# Editing a nanobody against a diguanylate cyclase

The target, a diguanylate cyclase from Pseudomonadota: MLMIDVDHFKTINDEDGHEAGDRALRGLAQTLGQTVRATDLAGRWGGEEFLVICPETGPGGALTLAETLRGRVEGADFGLPRRVTVSIGVASSHAGIALDALLRDADAALYRAKAAGRNRVATTRPSAEPAG

The starting nanobody, numbered sequentially along the chain: DVQLVESGGGLVQAGGSLGLSCAASGTIISGMAAGWYRQAPGKQREMVATSFLGRLTNYADSAKGRFTISRDNAKNTVYLQMNSLKPEDTAVYYCNYNGVVVRGGIYDYWGQGTQVTVSS

A model of the two together, with the target as the first chain:
């Protein structure tokens, strides 16, 4: 699961106008559609947040997808006065994890990406793994 | 064609309740993200509640504990139950269904809106 948030979205709206914010969201959605697979499920979770569920993708593949998306957004020209970036939290399921817990893990990972300086992907460590 | 029809809006006293519904035709909505948004006069449209896969829900802080989003996939309909209504909930309420299509497209369907007015 990927939880995706547009970095500094309030600033885009406040300084560049709400049409600019809408263009950023449309550009993100278009980039996301160019990046996900047909088996992936993606949609809006909130005003500036998107959620992606990857039922046929393992933890390594989910991380690769997230980094590909982040890089494509960073390199894209949305026709805006400022560069648009995203922060992405990645959580992967393990045996017995409920969908709500996966969401909480992805949200916690997203918070870590933002706290680490934004424009990056962060993960939550699997709970059962020894060091390795 | 996809059509979304909101219903259930109206005038209600503060502290009252309203149930909104949004019936979709022309597509199956069970695999899409669904949501309710609202726009008060002179304000930006804001998220009120979203539902992903019919199992994950998100609420704006202003709606938490008072509003409940739900789905009936058999009726192809999404609902918003609004309790403990306040005058600041007065707005046009819009339903939305969306999903991302491979190759950069999106499905992003909006209803026409239903007016909710909460009198003091």
């Amino acid at each position: 699961m990927l939880m995706i948030d547009v970095d500094h979205f309030k600033t885009i709206n406040d300084e560049d106008g709400h049409e600019a914010g809408d263009r950023a969201l449309r550009g993100l959605a278009q980039t996301l559609g160019q990046t996900v697979r047909a088996t992936d499920l993606a949609g809006r979770w909130g005003g500036e947040e998107f959620l992606v569920i990857c039922p046929e993708t393992g933890p390594g593949g989910a991380l690769t997808l997230a980094e590909t998306l982040r890089g494509r957004v960073e390199g894209a020209d949305f026709g805006l006065p400022r560069r648009v970036t995203v922060s992405i939290g990645v959580a992967s399921s393990h045996a017995g994890i409920a969908l709500d817990a996966l969401l909480r893990d992805a949200d916690a990972a997203l918070y870590r990406a933002k706290a680490a300086g934004r424009n990056r992907v962060a993960t939550t460590r699997p709970s059962a793994e020894p060091a390795g | 064609d996809v059509q979304l029809v909101e219903s259930g809006g109206g005038l209600v006293q503060a502290g009252g309740s309203l149930g909104l519904s949004c019936a979709a035709s022309g597509t199956i909505i069970s695999g899409m993200a669904a949501g309710w948004y609202r726009q008060a006069p002179g304000k930006q449209r804001e998220m009120v509640a979203t539902s992903f896969l019919g199992r994950l829900t998100n609420y704006a802080d202003s709606a938490k504990g008072r509003f409940t989003i739900s789905r009936d996939n058999a009726k192809n309909t999404v609902y918003l139950q609004m309790n403990s209504l306040k005058p600041e909930d007065t707005a046009v309420y819009y339903c939305n269904y969306n999903g991302v299509v491979v190759r950069g497209g999106i499905y992003d369907y909006w209803g026409q809106g239903t007016q909710v007015t909460v009198s003091s």

Every structure and outcome described here was computed, not measured.

1. The first step, G31N/F52I, was predicted to be neutral, so the starting design remained our template, the best design so far. In CDR1, Asn31 settled against target Leu41, which glycine had only grazed. In CDR2, Ile52 kept the phenylalanine's contacts with target Trp45 and Leu51 but gave up Leu41, Ala42, Gly43 and Ile53. Gain and loss may have offset each other.

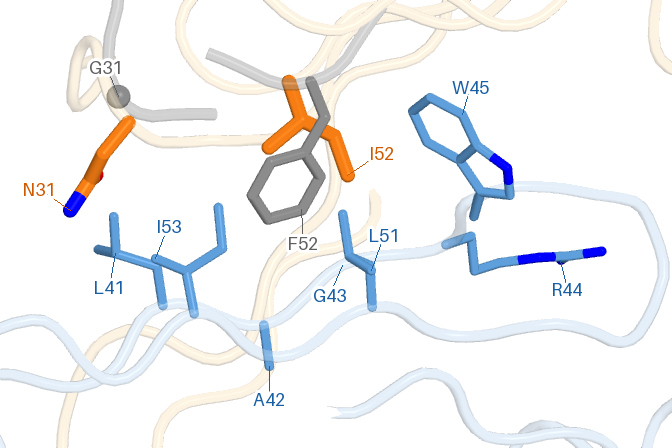
G31N/F52I is shown near target Leu41, Trp45 and Leu51, with old side chains gray, new ones orange and target residues blue. The close-ups each come from a single predicted structure, whose polar contacts are dashed; the text follows the consensus of the predictions, so the two can differ.

2. With I106L/D108E in CDR3, the modelled interface improved, and this became the template. Leu106 still lay against target Ala29 and also reached Arg44. Asp108 had lacked a steady partner, whereas Glu108 formed salt bridges with target Arg26 and Arg44. The extra methylene plausibly brought the charge within reach, although either edit could have supplied the benefit.

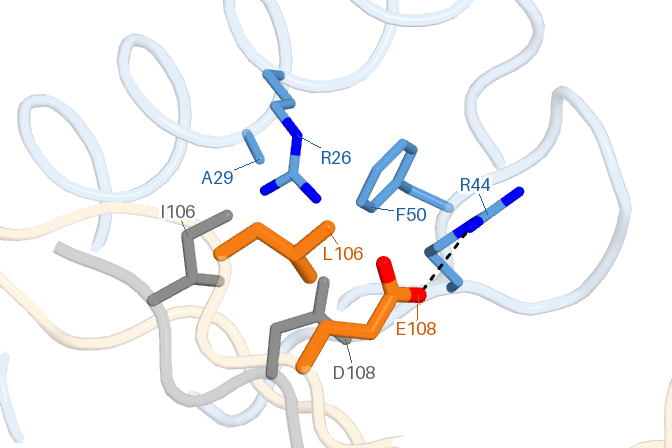
I106L/D108E is shown with target Arg26, Ala29 and Arg44.

3. At the same positions, L106V/E108I was computed to be strongly unfavorable. Val106 touched target Ala29 and Leu32 but no longer Arg44, and the uncharged Ile108 lost both salt bridges. A backbone hydrogen bond between binder Arg103 and target Gly33 also disappeared, suggesting a less securely seated loop.

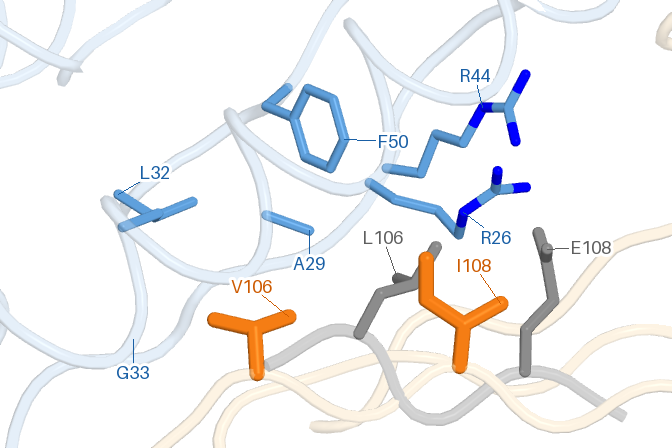
L106V/E108I appears beside target Arg26, Ala29, Leu32 and Arg44.

4. Next came N98D/V100L, predicted to be highly deleterious. Asp98 stayed against target Arg44 but lost the hydrogen bond to its backbone, perhaps because aspartate lacks the amide donor. Binder Val100 had nestled against target Leu32, Ala42 and Phe50, bonding backbone to backbone with Ala42. The longer Leu100 merely brushed Ala42, as though it no longer fitted.

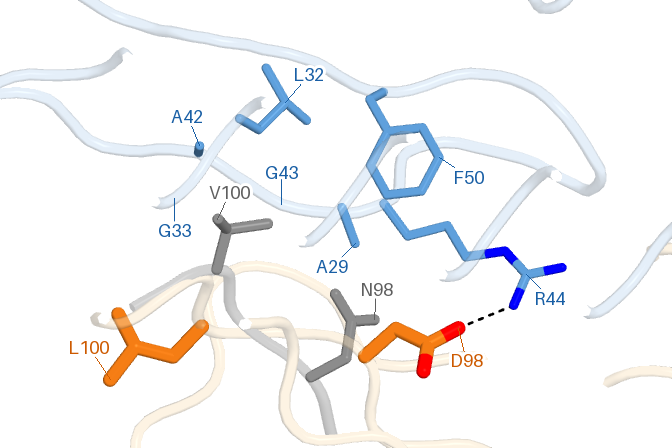
N98D/V100L is drawn with target Leu32, Ala42, Arg44 and Phe50.

5. Under L56N/G104Y, the modelled interface deteriorated sharply. Binder Leu56 had covered target Trp45 and Leu99, while Gly104 had skimmed target Gln30 and Gly33. The edited nanobody could not be placed reliably, leaving no new contacts to interpret. A polar group on a hydrophobic patch and a bulky ring in a flexible loop were both possible causes.

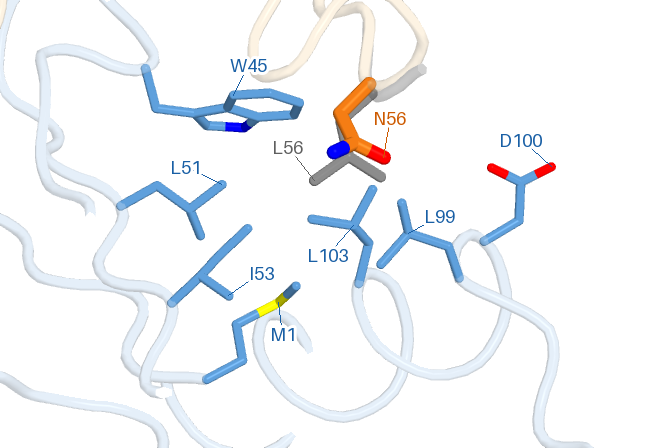
L56N is shown near target Trp45, Leu99 and Leu103.

6. A33V/R55S was predicted to be beneficial, and both edits entered the template. In CDR1, Ala33 had only grazed target Arg44, but the larger Val33 rested on target Gly43, where the absence of a side chain leaves backbone accessible. Binder Arg55 had been at the fringe of target Leu99 and Asp100, and Ser55 barely met Leu99. Closer packing or removal of a little-used charge may have helped.

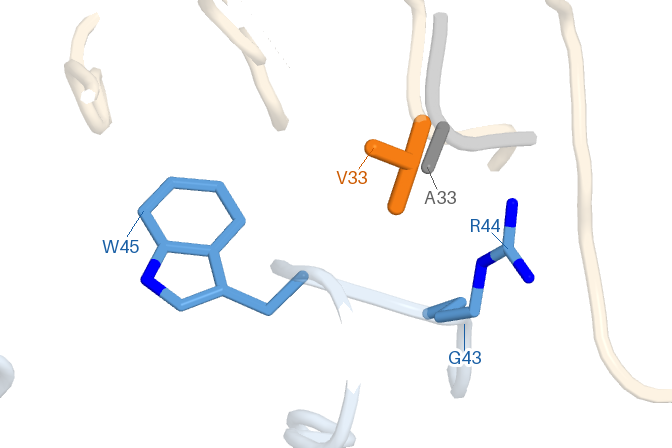
A33V appears with target Gly43, Arg44 and Trp45.

7. Back in CDR3, V100W/E108Y was computed to be very unfavorable. Trp100 preserved the backbone bond to target Ala42 but touched Gly33 in place of Phe50. Tyr108 leaned on target Arg44 without a salt bridge, and binder Arg103 lost its bond to target Gly33. Both added bulk and lost charge could have contributed.

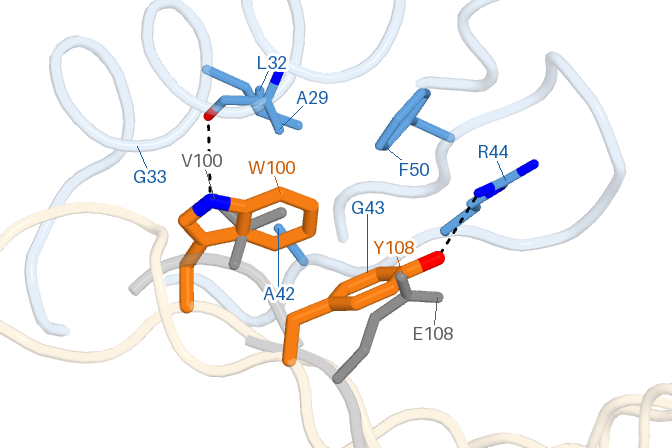
V100W/E108Y is drawn beside target Gly33, Ala42, Arg44 and Phe50.

8. For F52W/L53R, the predicted effect was neutral, and the template stayed unchanged. Trp52 retained target Leu41, Trp45, Leu51 and Ile53 and added Ala42. Arg53 kept target Ile53 and added Leu41, presumably through its aliphatic stem. This part of CDR2 seemed to accept larger residues without profiting from them.

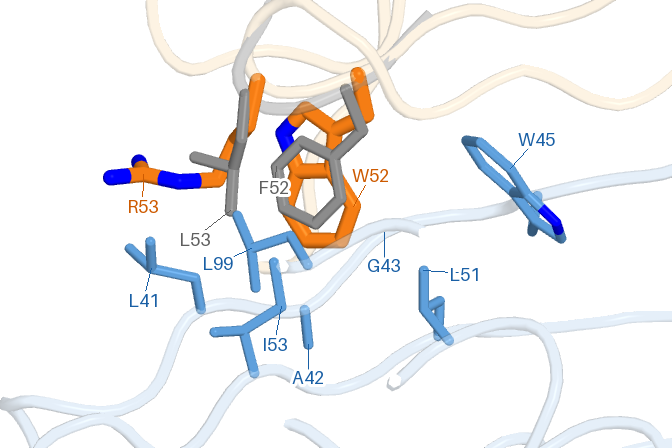
F52W/L53R is shown against target Leu41, Ala42, Trp45 and Ile53.

9. T50S/G104P was predicted to be deleterious. Like threonine, Ser50 contacted target Trp45 and hydrogen-bonded to its backbone. In this template, Gly104 made a backbone hydrogen bond to target Gln30. That bond vanished with Pro104, as did the one from binder Arg103 to target Gly33. Proline, rigid and lacking a backbone NH, was the likelier cause, though it was not tested alone.

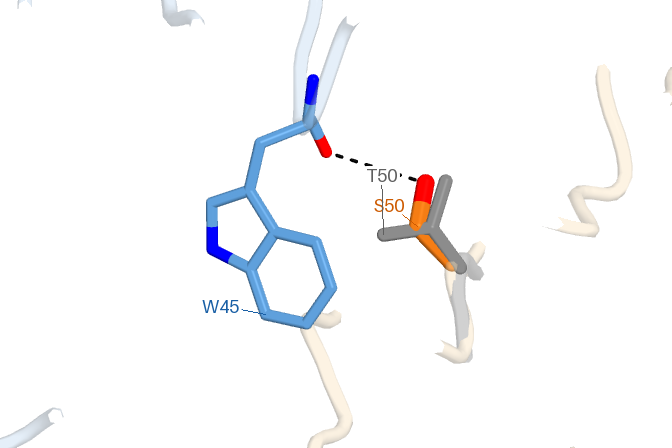
T50S appears next to target Trp45.

10. After G99I/Y107L, the modelled interface improved, and the template took on both edits. Ile99, like glycine, only skirted target Ala42 and Gly43, and neither tyrosine nor leucine at binder position 107 had a lasting target contact. Binder Phe52 even lost touch with target Ile53. The contacts did not explain this gain.

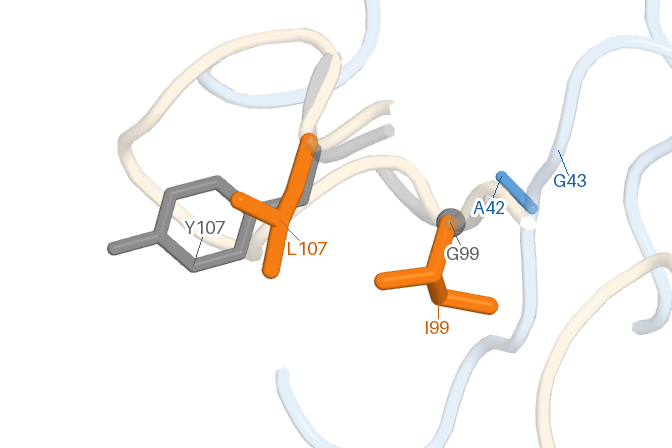
G99I/Y107L is shown with target Ala42 and Gly43.

11. The pair S55I/N58L was computed to be unfavorable. Ile55 remained peripheral, just reaching target Ile53 and Leu99. Leu58 still lay against target Trp45 but could not reproduce the asparagine's hydrogen bond to its backbone. That loss may have outweighed the wider packing that binder Phe52 gained.

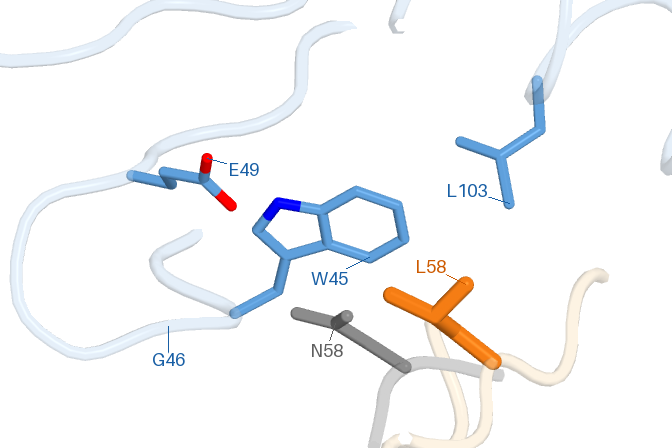
N58L is drawn near target Trp45, Gly46, Glu49 and Leu103.

12. L56R/N58K was predicted to be severely deleterious. Arg56 formed a salt bridge with target Asp100, and Lys58 formed another with target Glu49. In exchange, position 56 lost its packing against target Trp45, and position 58 its hydrogen bond to that residue. The new charge pairs apparently could not compensate, perhaps because water competes well for exposed charges.

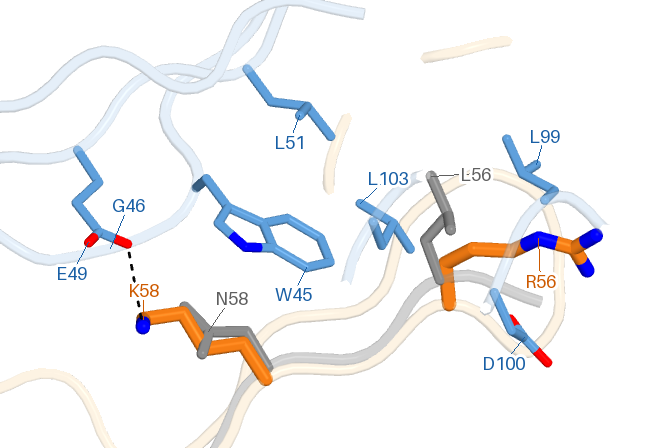
L56R/N58K appears among target Trp45, Glu49, Leu99 and Asp100.

13. With F52D/S55L, the modelled interface deteriorated. Asp52 kept the contact with target Trp45 but lost Leu41, while Leu55, like serine, hardly engaged target Leu99. Since isoleucine and tryptophan had both appeared at position 52 in neutral steps, the likely problem was a charge placed against a hydrophobic surface.

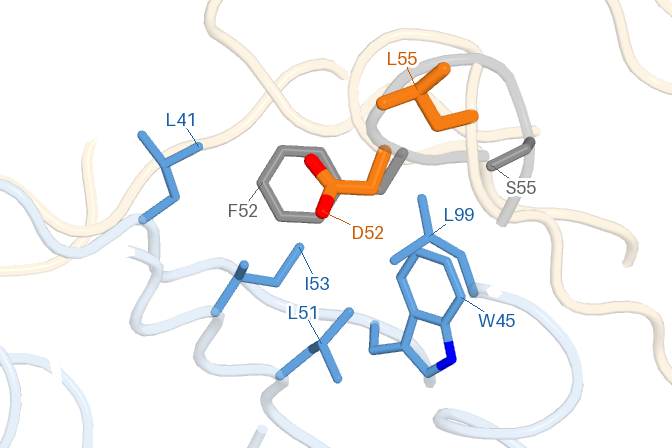
F52D/S55L is shown beside target Leu41, Trp45 and Leu99.

14. T50I/V100S was computed to be strongly unfavorable. Ile50 still touched target Trp45 but had no hydroxyl to bond to its backbone. Ser100 kept the backbone pairing with target Ala42 and added a side-chain hydrogen bond there, yet gave up Leu32 and Phe50. Each edit seemed to remove the chemistry its site favored, polar in one case and hydrophobic in the other.

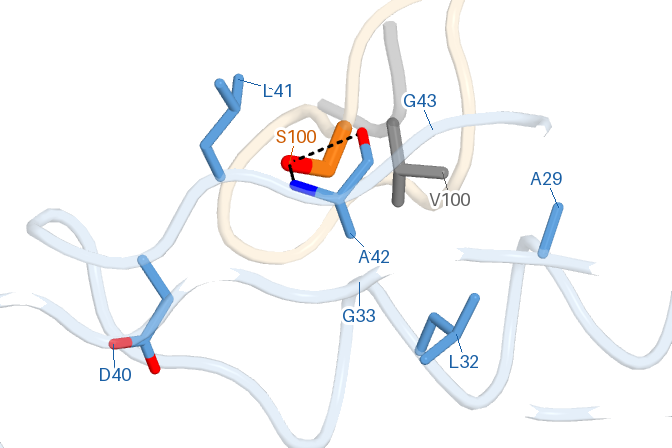
V100S is drawn with target Leu32, Gly33 and Ala42.

15. N58L/G105L was predicted to be deleterious. Leu105 pressed against target Gln30, which glycine had only brushed. Leu58 again lacked the hydrogen bond to target Trp45, and binder Met47 lost contact with target Gly46. Two setbacks sharing N58L pointed toward that edit, although neither isolated it.

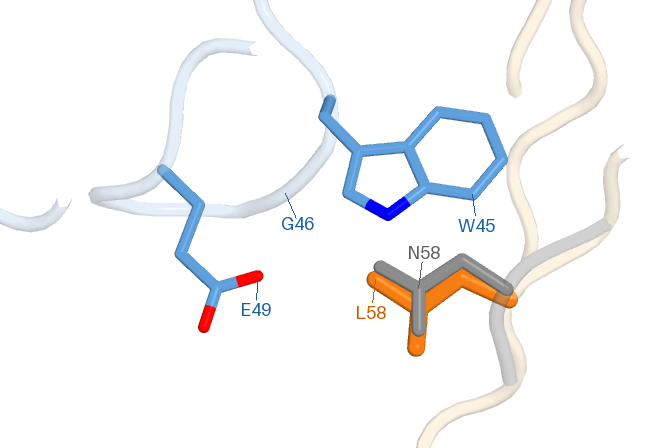
N58L appears alongside target Trp45, Gly46 and Glu49.

The best design was therefore the template from step 10, carrying A33V/R55S/G99I/I106L/Y107L/D108E. It was computed to be far more favorable than the start, and its interface was modelled with confidence.

Its sequence: DVQLVESGGGLVQAGGSLGLSCAASGTIISGMVAGWYRQAPGKQREMVATSFLGSLTNYADSAKGRFTISRDNAKNTVYLQMNSLKPEDTAVYYCNYNIVVVRGGLLEYWGQGTQVTVSS

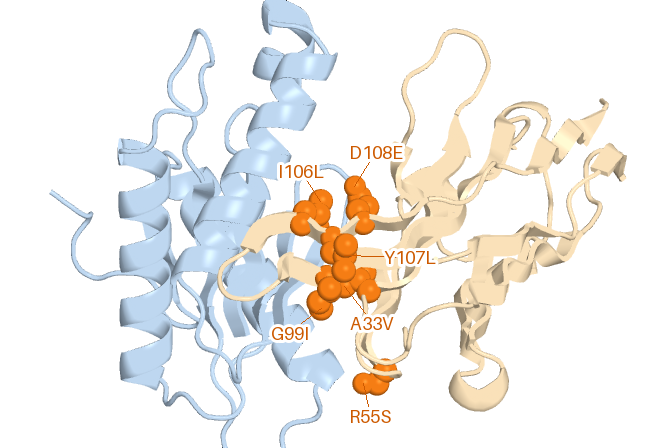
The whole final complex is shown with the target pale blue, the binder pale orange and the side chains that differ from the start as orange spheres.

So what did this target want from a binder? Around target Trp45, the predictions favored a mixed surface in CDR2. Thr50 and Asn58 supplied short polar side chains that bonded to the target backbone, while Phe52, Leu53 and Leu56 covered the hydrophobic patch formed by target Leu41, Trp45, Ile53, Leu99 and Leu103. Position 52 appeared tolerant of different hydrophobic shapes, and position 53 even of arginine. Nearby, binder Val33 rested on target Gly43, and the unedited framework residues Gln44 and Met47 met target His18 and Gly46.

In CDR3, the predictions favored an amide at 98 for the backbone of target Arg44, a compact valine at 100 against target Leu32, Ala42 and Phe50, and a glutamate at 108 to pair with the charge of target Arg44. They also favored keeping the backbone bond from binder Arg103 to target Gly33, which several unfavorable designs lost.

Because the edits came in pairs, the warnings remained inferences. The predictions argued against larger or polar residues at binder position 100, an acid at 52, polar or charged residues at 56, proline or tyrosine at 104, and removal of the charge at 108. They also argued against trading the hydrogen bonds at 50 and 58 for extra hydrophobicity or a new salt bridge.